User: Which surface of the target does this nanobody cover? The target is a methylated-DNA-[protein]-cysteine S-methyltransferase DNA binding domain-containing protein.

Target: MEQGTFTDQVYQVVARIPYGRVATYGQIAFFIGAPRSARQVGNALSHTPSFLSLPCHRVVNRLGRTAPGWTEQRRLLEGEGVSFRENGTVDLARSLWRPEE

Starting nanobody: QVQLQESGGGLVQAGGSLRLSCAASGNLSNILLMGWYRQAPGKEREFVAGIFSNGITNYADSVKGRFTISRDNAKNTVYLQMNSLKPEDTAVYYCAVVKGLSSGGTDLKPYWGQGTQVTVSS

Predicted complex (target, then binder):
């Protein structure tokens, strides 16, 4: 998959994540047909131009952990009604985006 | 090269409605996003509404429920229906087209229209 095509597809999937829901990097990689590329999804999102207004804060890792060093991410998610467990991870059972629903 | 032509701005009383149109022409391959941004005096340009190539729409929180973006793909035209307008909506509204990276580019760069003034009087 070409680099530009991969990144464009990541952006389009992230744009679909509903308010109050989260997706994992691996889930996004799976949807674009590159299931082993979760790290590359994270890299693409870290370079997202702000003018696209993508809900990058709605993306967490497979354990529900927010991006290291992004202190505002949790606050943004809590403002959308996303619940966090005591260990600081998103409660994926409640908040994971399930697009086939 | 992408050229954008906005229309539909004007003066309207609070609570009123306007419909903006933006026709795109030129090289329209690989469009990722068509959308609307606005800039009030003394403020930075801010996102208002966008429609991605896959049809997904996104809105700024301040306009959700009042504004609706739509697209006519055959005419490469995007529309912004603005209802229940407030004085806070007063701004120059810019149409934007963002082409994706799939054609080999290294940076996303928006193409901007000239802007159309929307003034909402109280």
């Amino acid at each position: 998959m070409e680099q530009g095509t991969f990144t464009d597809q990541v952006y389009q999937v992230v744009a679909r994540i509903p308010y109050g829901r989260v997706a994992t990097y691996g889930q996004i990689a799976f949807f674009i047909g590159a299931p082993r590329s979760a790290r590359q999804v994270g890299n693409a999102l870290s370079h997202t131009p702000s003018f696209l207004s993508l809900p990058c804060h709605r993306v967490v890792n497979r354990l529900g952990r927010t991006a290291p060093g992004w202190t505002e991410q949790r606050r943004l998610l809590e403002g959308e009604g996303v619940s966090f467990r005591e260990n600081g991870t998103v409660d994926l059972a409640r908040s994971l985006w399930r697009p086939e629903e | 090269q992408v050229q954008l032509q906005e229309s539909g701005g004007g003066l309207v009383q609070a609570g009123g409605s306007l419909r903006l149109s933006c026709a795109a022409s030129g090289n329209l391959s690989n469009i990722l996003l068509m959308g609307w941004y606005r800039q009030a005096p003394g403020k930075e340009r801010e996102f208002v509404a966008g429609i991605f190539s896959n049809g997904i729409t996104n809105y700024a929180d301040s306009v959700k429920g009042r504004f609706t973006i739509s697209r006519d793909n055959a005419k490469n035209t995007v529309y912004l229906q603005m209802n229940s307008l407030k004085p806070e909506d007063t701004a120059v509204y810019y149409c934007a087209v963002v082409k994706g990276l799939s054609s080999g580019g290294t940076d996303l760069k928006p193409y901007w229209g000239q802007g159309t003034q929307v003034t909402v009087s109280s």

Reply: It covers the helix from target G4 to R16 and the neighbouring stretch from P49 to L54. Numbering is sequential along each chain, with no antibody scheme. All structures and binding effects here are computed, not measured. Each mutant is compared with the reference, the best design so far.

User: Binder N58, in CDR2, hydrogen-bonds to the backbone of target S53. Does N to K at position 58 improve or spoil binding?

Reply: It is predicted to spoil it badly, leaving no reliable pose. Lysine may be too long, or unwelcome near target R58.

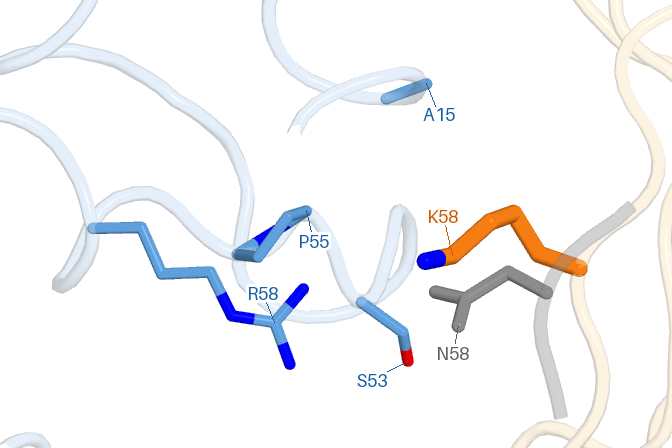
N to K at position 58, old side chain gray and new orange, with target A15, S53, P55 and R58 in blue. The close-ups each come from a single predicted structure, whose polar contacts are dashed; only those that persist from model to model count as bonds in the text.

User: Binder V98 rests against target F51. Is V to P at position 98 worth making?

Reply: No, it is expected to bind far worse, and its placement is uncertain. Proline may distort the base of CDR3.

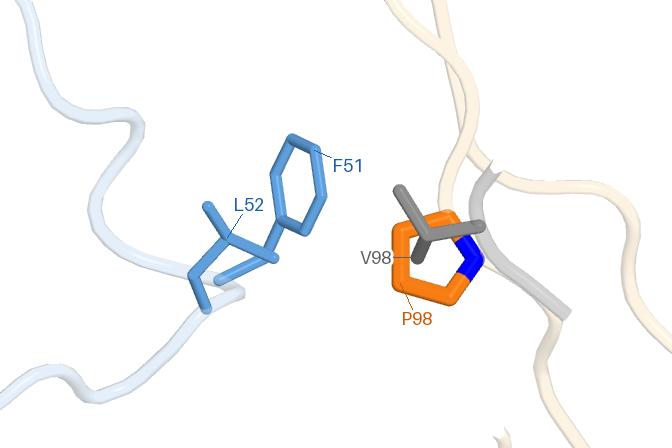
V to P at position 98, overlaid on the earlier pose, with target F51 and L52.

User: Binder S102 hydrogen-bonds to target D8 through backbone and side chain. True or false: S to G at position 102 leaves binding about equal?

Reply: False; predicted binding improves, and this becomes the reference. The backbone bond survives, while the side-chain bond and binder N58's bond disappear. Those contacts don't explain the gain; glycine may ease the loop's turn.

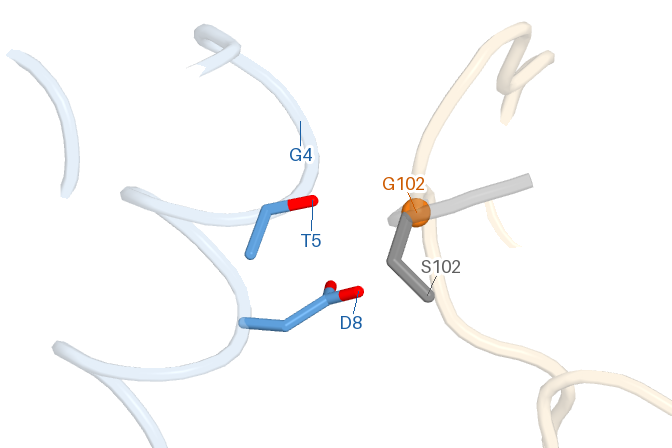
S to G at position 102, with target G4, T5 and D8.

User: Binder L32 touches target D8 and Q12, and binder S53 hydrogen-bonds to that glutamine. Is L to N at position 32 with S to Y at position 53 an upgrade?

Reply: It's a large predicted downgrade, with no dependable pose. Lost nonpolar contact or tyrosine's bulk could be responsible.

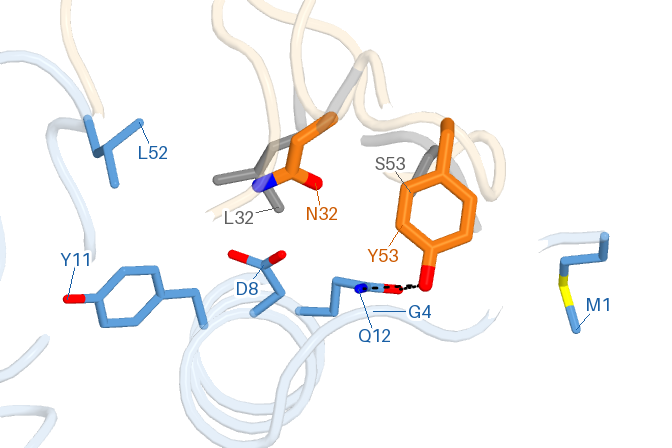
L to N at position 32 and S to Y at position 53, near target D8, Y11 and Q12.

User: Binder F52 contacts target Q12, A15 and L54, while binder N54 hydrogen-bonds to that Q12. What's the likely effect of F to M at position 52 with N to H at position 54?

Reply: A predicted loss in binding. Methionine misses target L54, and histidine touches target Q12 without hydrogen bonds. Either could matter.

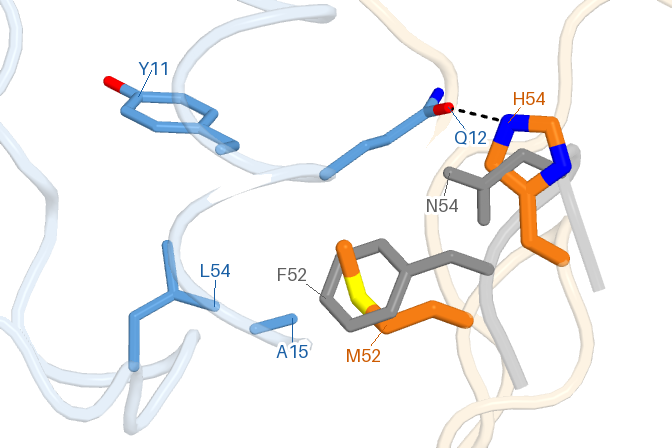
F to M at position 52 and N to H at position 54, with target Q12, A15 and L54.

User: Binder L33 grazes target L52, and G104 has no stable contact. Will L to I at position 33 with G to A at position 104 strengthen binding?

Reply: No, much weaker binding is expected, and the prediction settles on no pose. Such sparse contacts don't explain it; loop shape might.

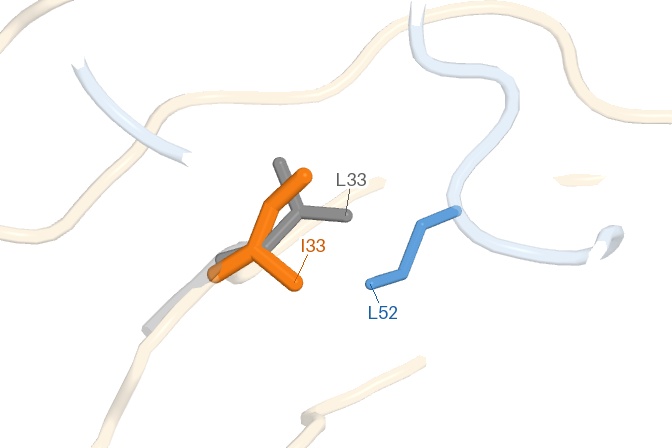
L to I at position 33, beside target L52.

User: Does F to L at position 52, against target Q12, A15 and L54, help or hurt?

Reply: It hurts greatly in the prediction, with no trustworthy placement. Leucine is also nonpolar, so the ring's size or flatness probably matters.

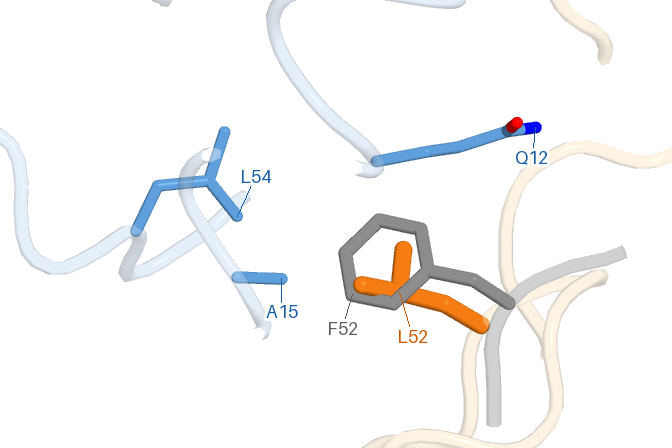
F to L at position 52, with target Q12, A15 and L54.

User: Is L to V at position 32, against target D8 and Q12, worth synthesizing?

Reply: No, its predicted binding is far worse. The pose is uncertain, and valine may be too short to reach the helix.

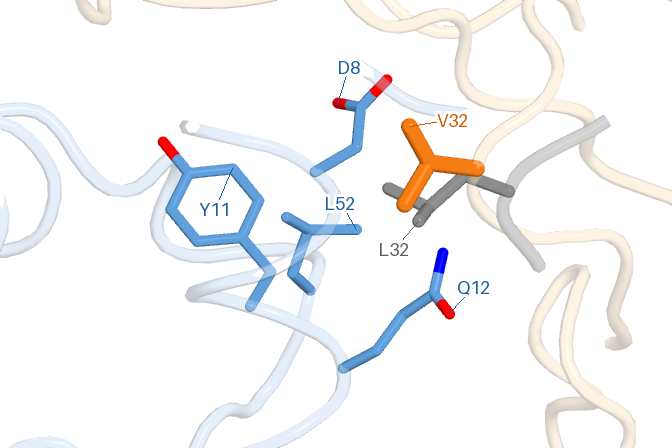
L to V at position 32, with target D8, Y11 and Q12.

User: Binder L108 lies against target P49, F51 and L52. Is binding about equal with L to F at position 108?

Reply: No, it is computed to be far worse. The ring gains target T7 and Y11 but loses target L52, and CDR2 loses contacts with target Q12. Its bulk may nudge the binder out of position.

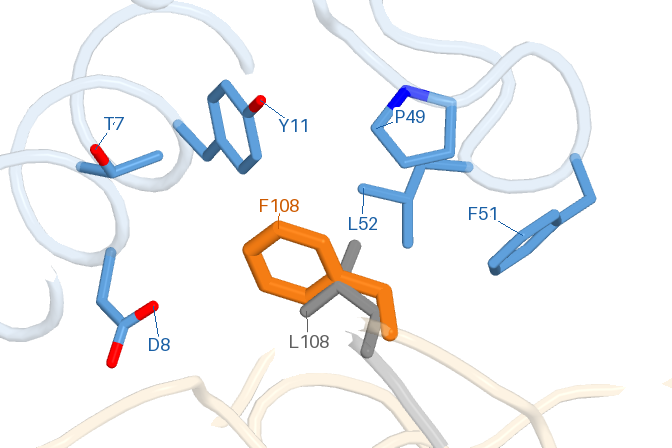
L to F at position 108, among target T7, Y11, P49, F51 and L52.

User: Binder G102's backbone bonds to target D8, while G104 makes no lasting contact. Is G to S at position 102 with G to I at position 104 an upgrade?

Reply: It's a steep modelled downgrade, without a reliable pose. Serine at 102 is compatible with the starting pose, so suspicion falls on isoleucine, though it isn't tested alone.

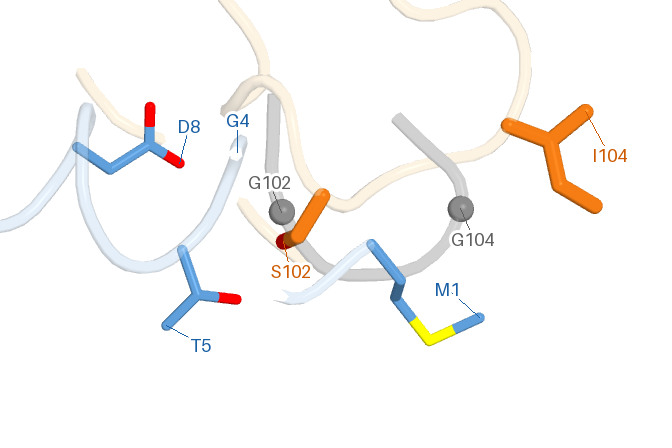
G to S at position 102 and G to I at position 104, near target G4, T5 and D8.

User: Binder F52 meets target Q12, A15 and L54, and G100 brushes target D8. What about F to M at position 52 with G to V at position 100?

Reply: A large loss is expected, with the placement unresolved. Losing the ring and crowding CDR3 are both plausible causes.

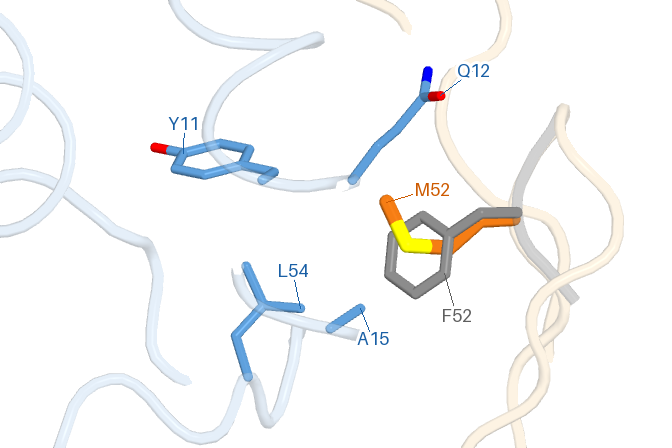
F to M at position 52, with target Y11, Q12, A15 and L54.

User: Will L to E at position 108, against target P49, F51 and L52, engage the target more strongly?

Reply: Far less strongly, by prediction, and no convincing pose emerges. Burying a charge in that nonpolar patch is probably costly.

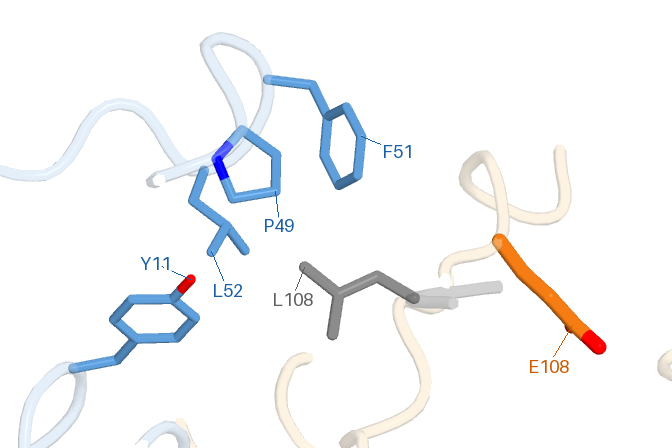
L to E at position 108, with target P49, F51 and L52.

User: Binder L101 touches target G4 and T7, and its backbone bonds to target D8. Does L to V at position 101 improve or spoil binding?

Reply: It spoils predicted binding severely. Valine keeps the T7 and D8 contacts but misses target G4, suggesting that leucine's reach matters.

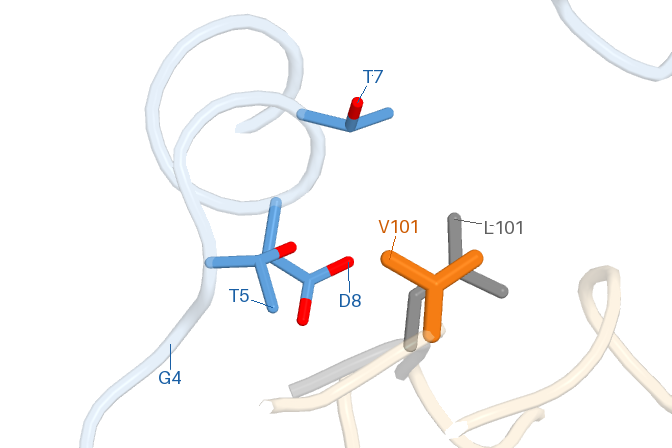
L to V at position 101, with target G4, T7 and D8.

User: Binder S53 hydrogen-bonds to target Q12. Is S to G at position 53 worth making?

Reply: Yes, it is predicted to bind better, and it becomes the reference. Glycine only skims target Q12, but binder L32 gains target Y11 and binder N58 regains its bond. Removing the side chain may let the loops settle better.

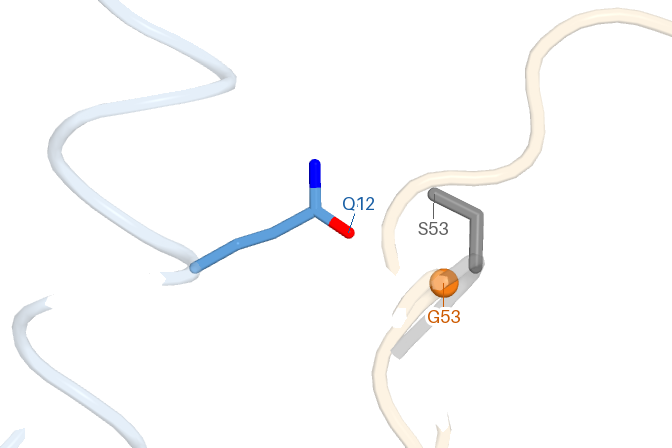
S to G at position 53, beside target Q12.

User: Binder P110 sits against target F51. True or false: P to L at position 110 makes little difference?

Reply: False; computed binding is far worse, with no clear pose. Proline may both brace CDR3 and fit the aromatic ring.

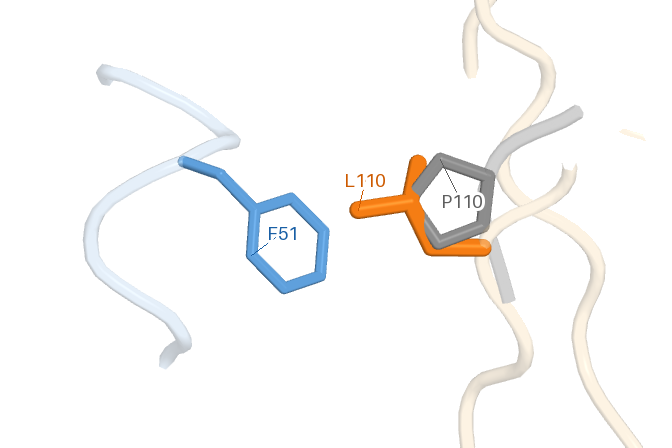
P to L at position 110, beside target F51.

User: Binder I56 contacts target A15 and R16, and G100 grazes target D8. Is I to A at position 56 with G to S at position 100 an upgrade?

Reply: It's a major predicted downgrade. Alanine keeps both contacts and serine bonds to target D8, but binder L101 loses target G4 and T7. CDR3 may be displaced, though neither change is isolated.

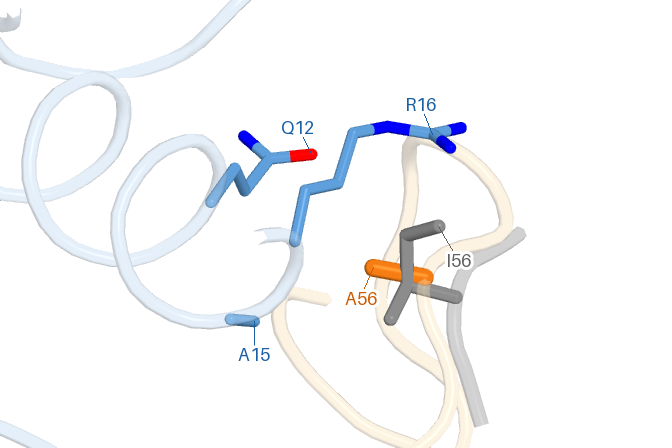
I to A at position 56, with target Q12, A15 and R16.

User: Binder F52 now touches target A15 and L54, and I56 touches target A15 and R16. What's the likely effect of F to W at position 52 with I to G at position 56?

Reply: A predicted gain, and both carry into the reference. Tryptophan spans target Q12, A15, L52 and L54, while glycine hardly reaches target R16. Glycine may make room for the larger ring, but the credit can't be divided.

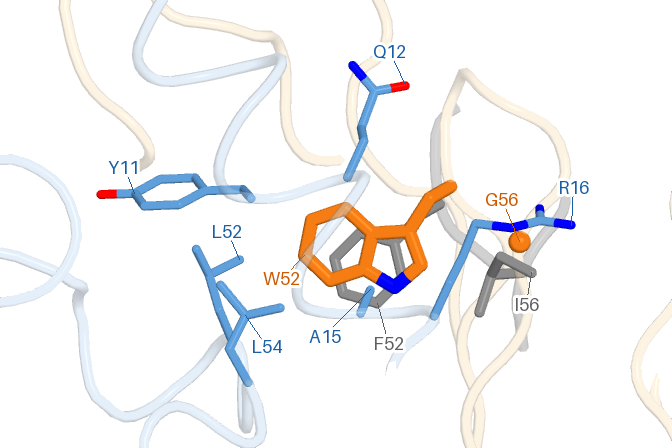
F to W at position 52 and I to G at position 56, with target Q12, A15, R16, L52 and L54.

User: Will G to P at position 100, which brushes target D8, tighten binding?

Reply: No, modelled binding is much weaker. Proline makes no stable contact, and binder L101 again loses target G4 and T7. The loop may need glycine's backbone freedom.

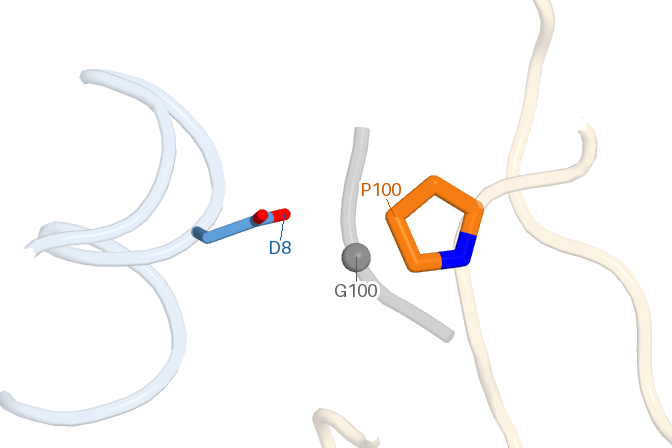
G to P at position 100, near target D8.

User: Does L to R at position 32, against target D8 and Q12, help or hurt?

Reply: It is predicted to hurt. Arginine touches target G4 and forms a salt bridge with target D8, but the pose shifts and binder W52 loses target A15 and L52. The charge pair seemingly fails to repay that lost packing.

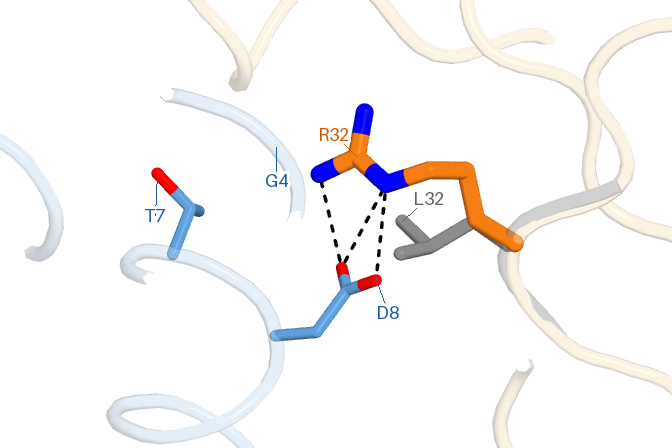
L to R at position 32, with the old binder overlaid on the new pose, near target G4, T7 and D8.

User: Which design comes out best?

Reply: The one with F to W at position 52 and glycines at positions 53, 56 and 102. Its predicted binding is far better than the start's, with a confidently modelled interface.

Its sequence: QVQLQESGGGLVQAGGSLRLSCAASGNLSNILLMGWYRQAPGKEREFVAGIWGNGGTNYADSVKGRFTISRDNAKNTVYLQMNSLKPEDTAVYYCAVVKGLGSGGTDLKPYWGQGTQVTVSS

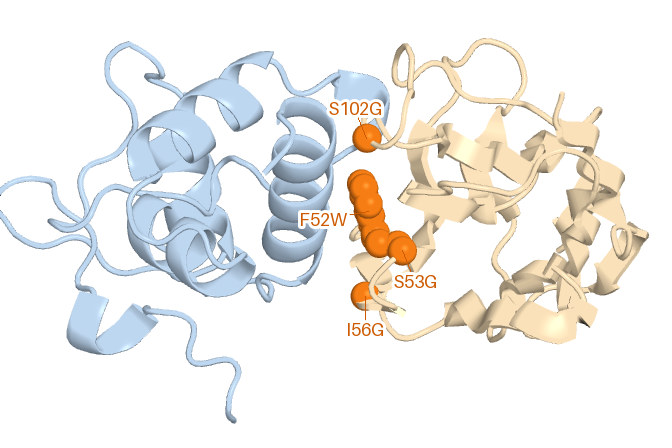
The final complex, target pale blue and binder pale orange, with changed side chains as orange spheres.

User: So what does this target want from a binder?

Reply: The predictions favor a large aromatic at binder position 52, over target A15, L52 and L54, with tryptophan paired with glycine at 56. They favor leucines at 32, against target D8 and Q12; at 101, against target G4 and T7; and at 108, against target Y11 and P49. Binder V98 and P110 cover target L52 and F51.

Polar recognition leans on the binder's backbone: positions 101 and 102 bond to target D8, and 53 and 54 to target Q12, helped by binder N54's side chain. Glycine is favored at 53 and 102, and seems safest at 100 and 104.

The predictions argue against shortening the leucines at 32 and 101, enlarging the one at 108, putting proline at 98 or 100, and adding the charges tried at 32, 58 and 108. A new hydrogen bond or salt bridge to target D8 appears to be a poor trade for established nonpolar packing.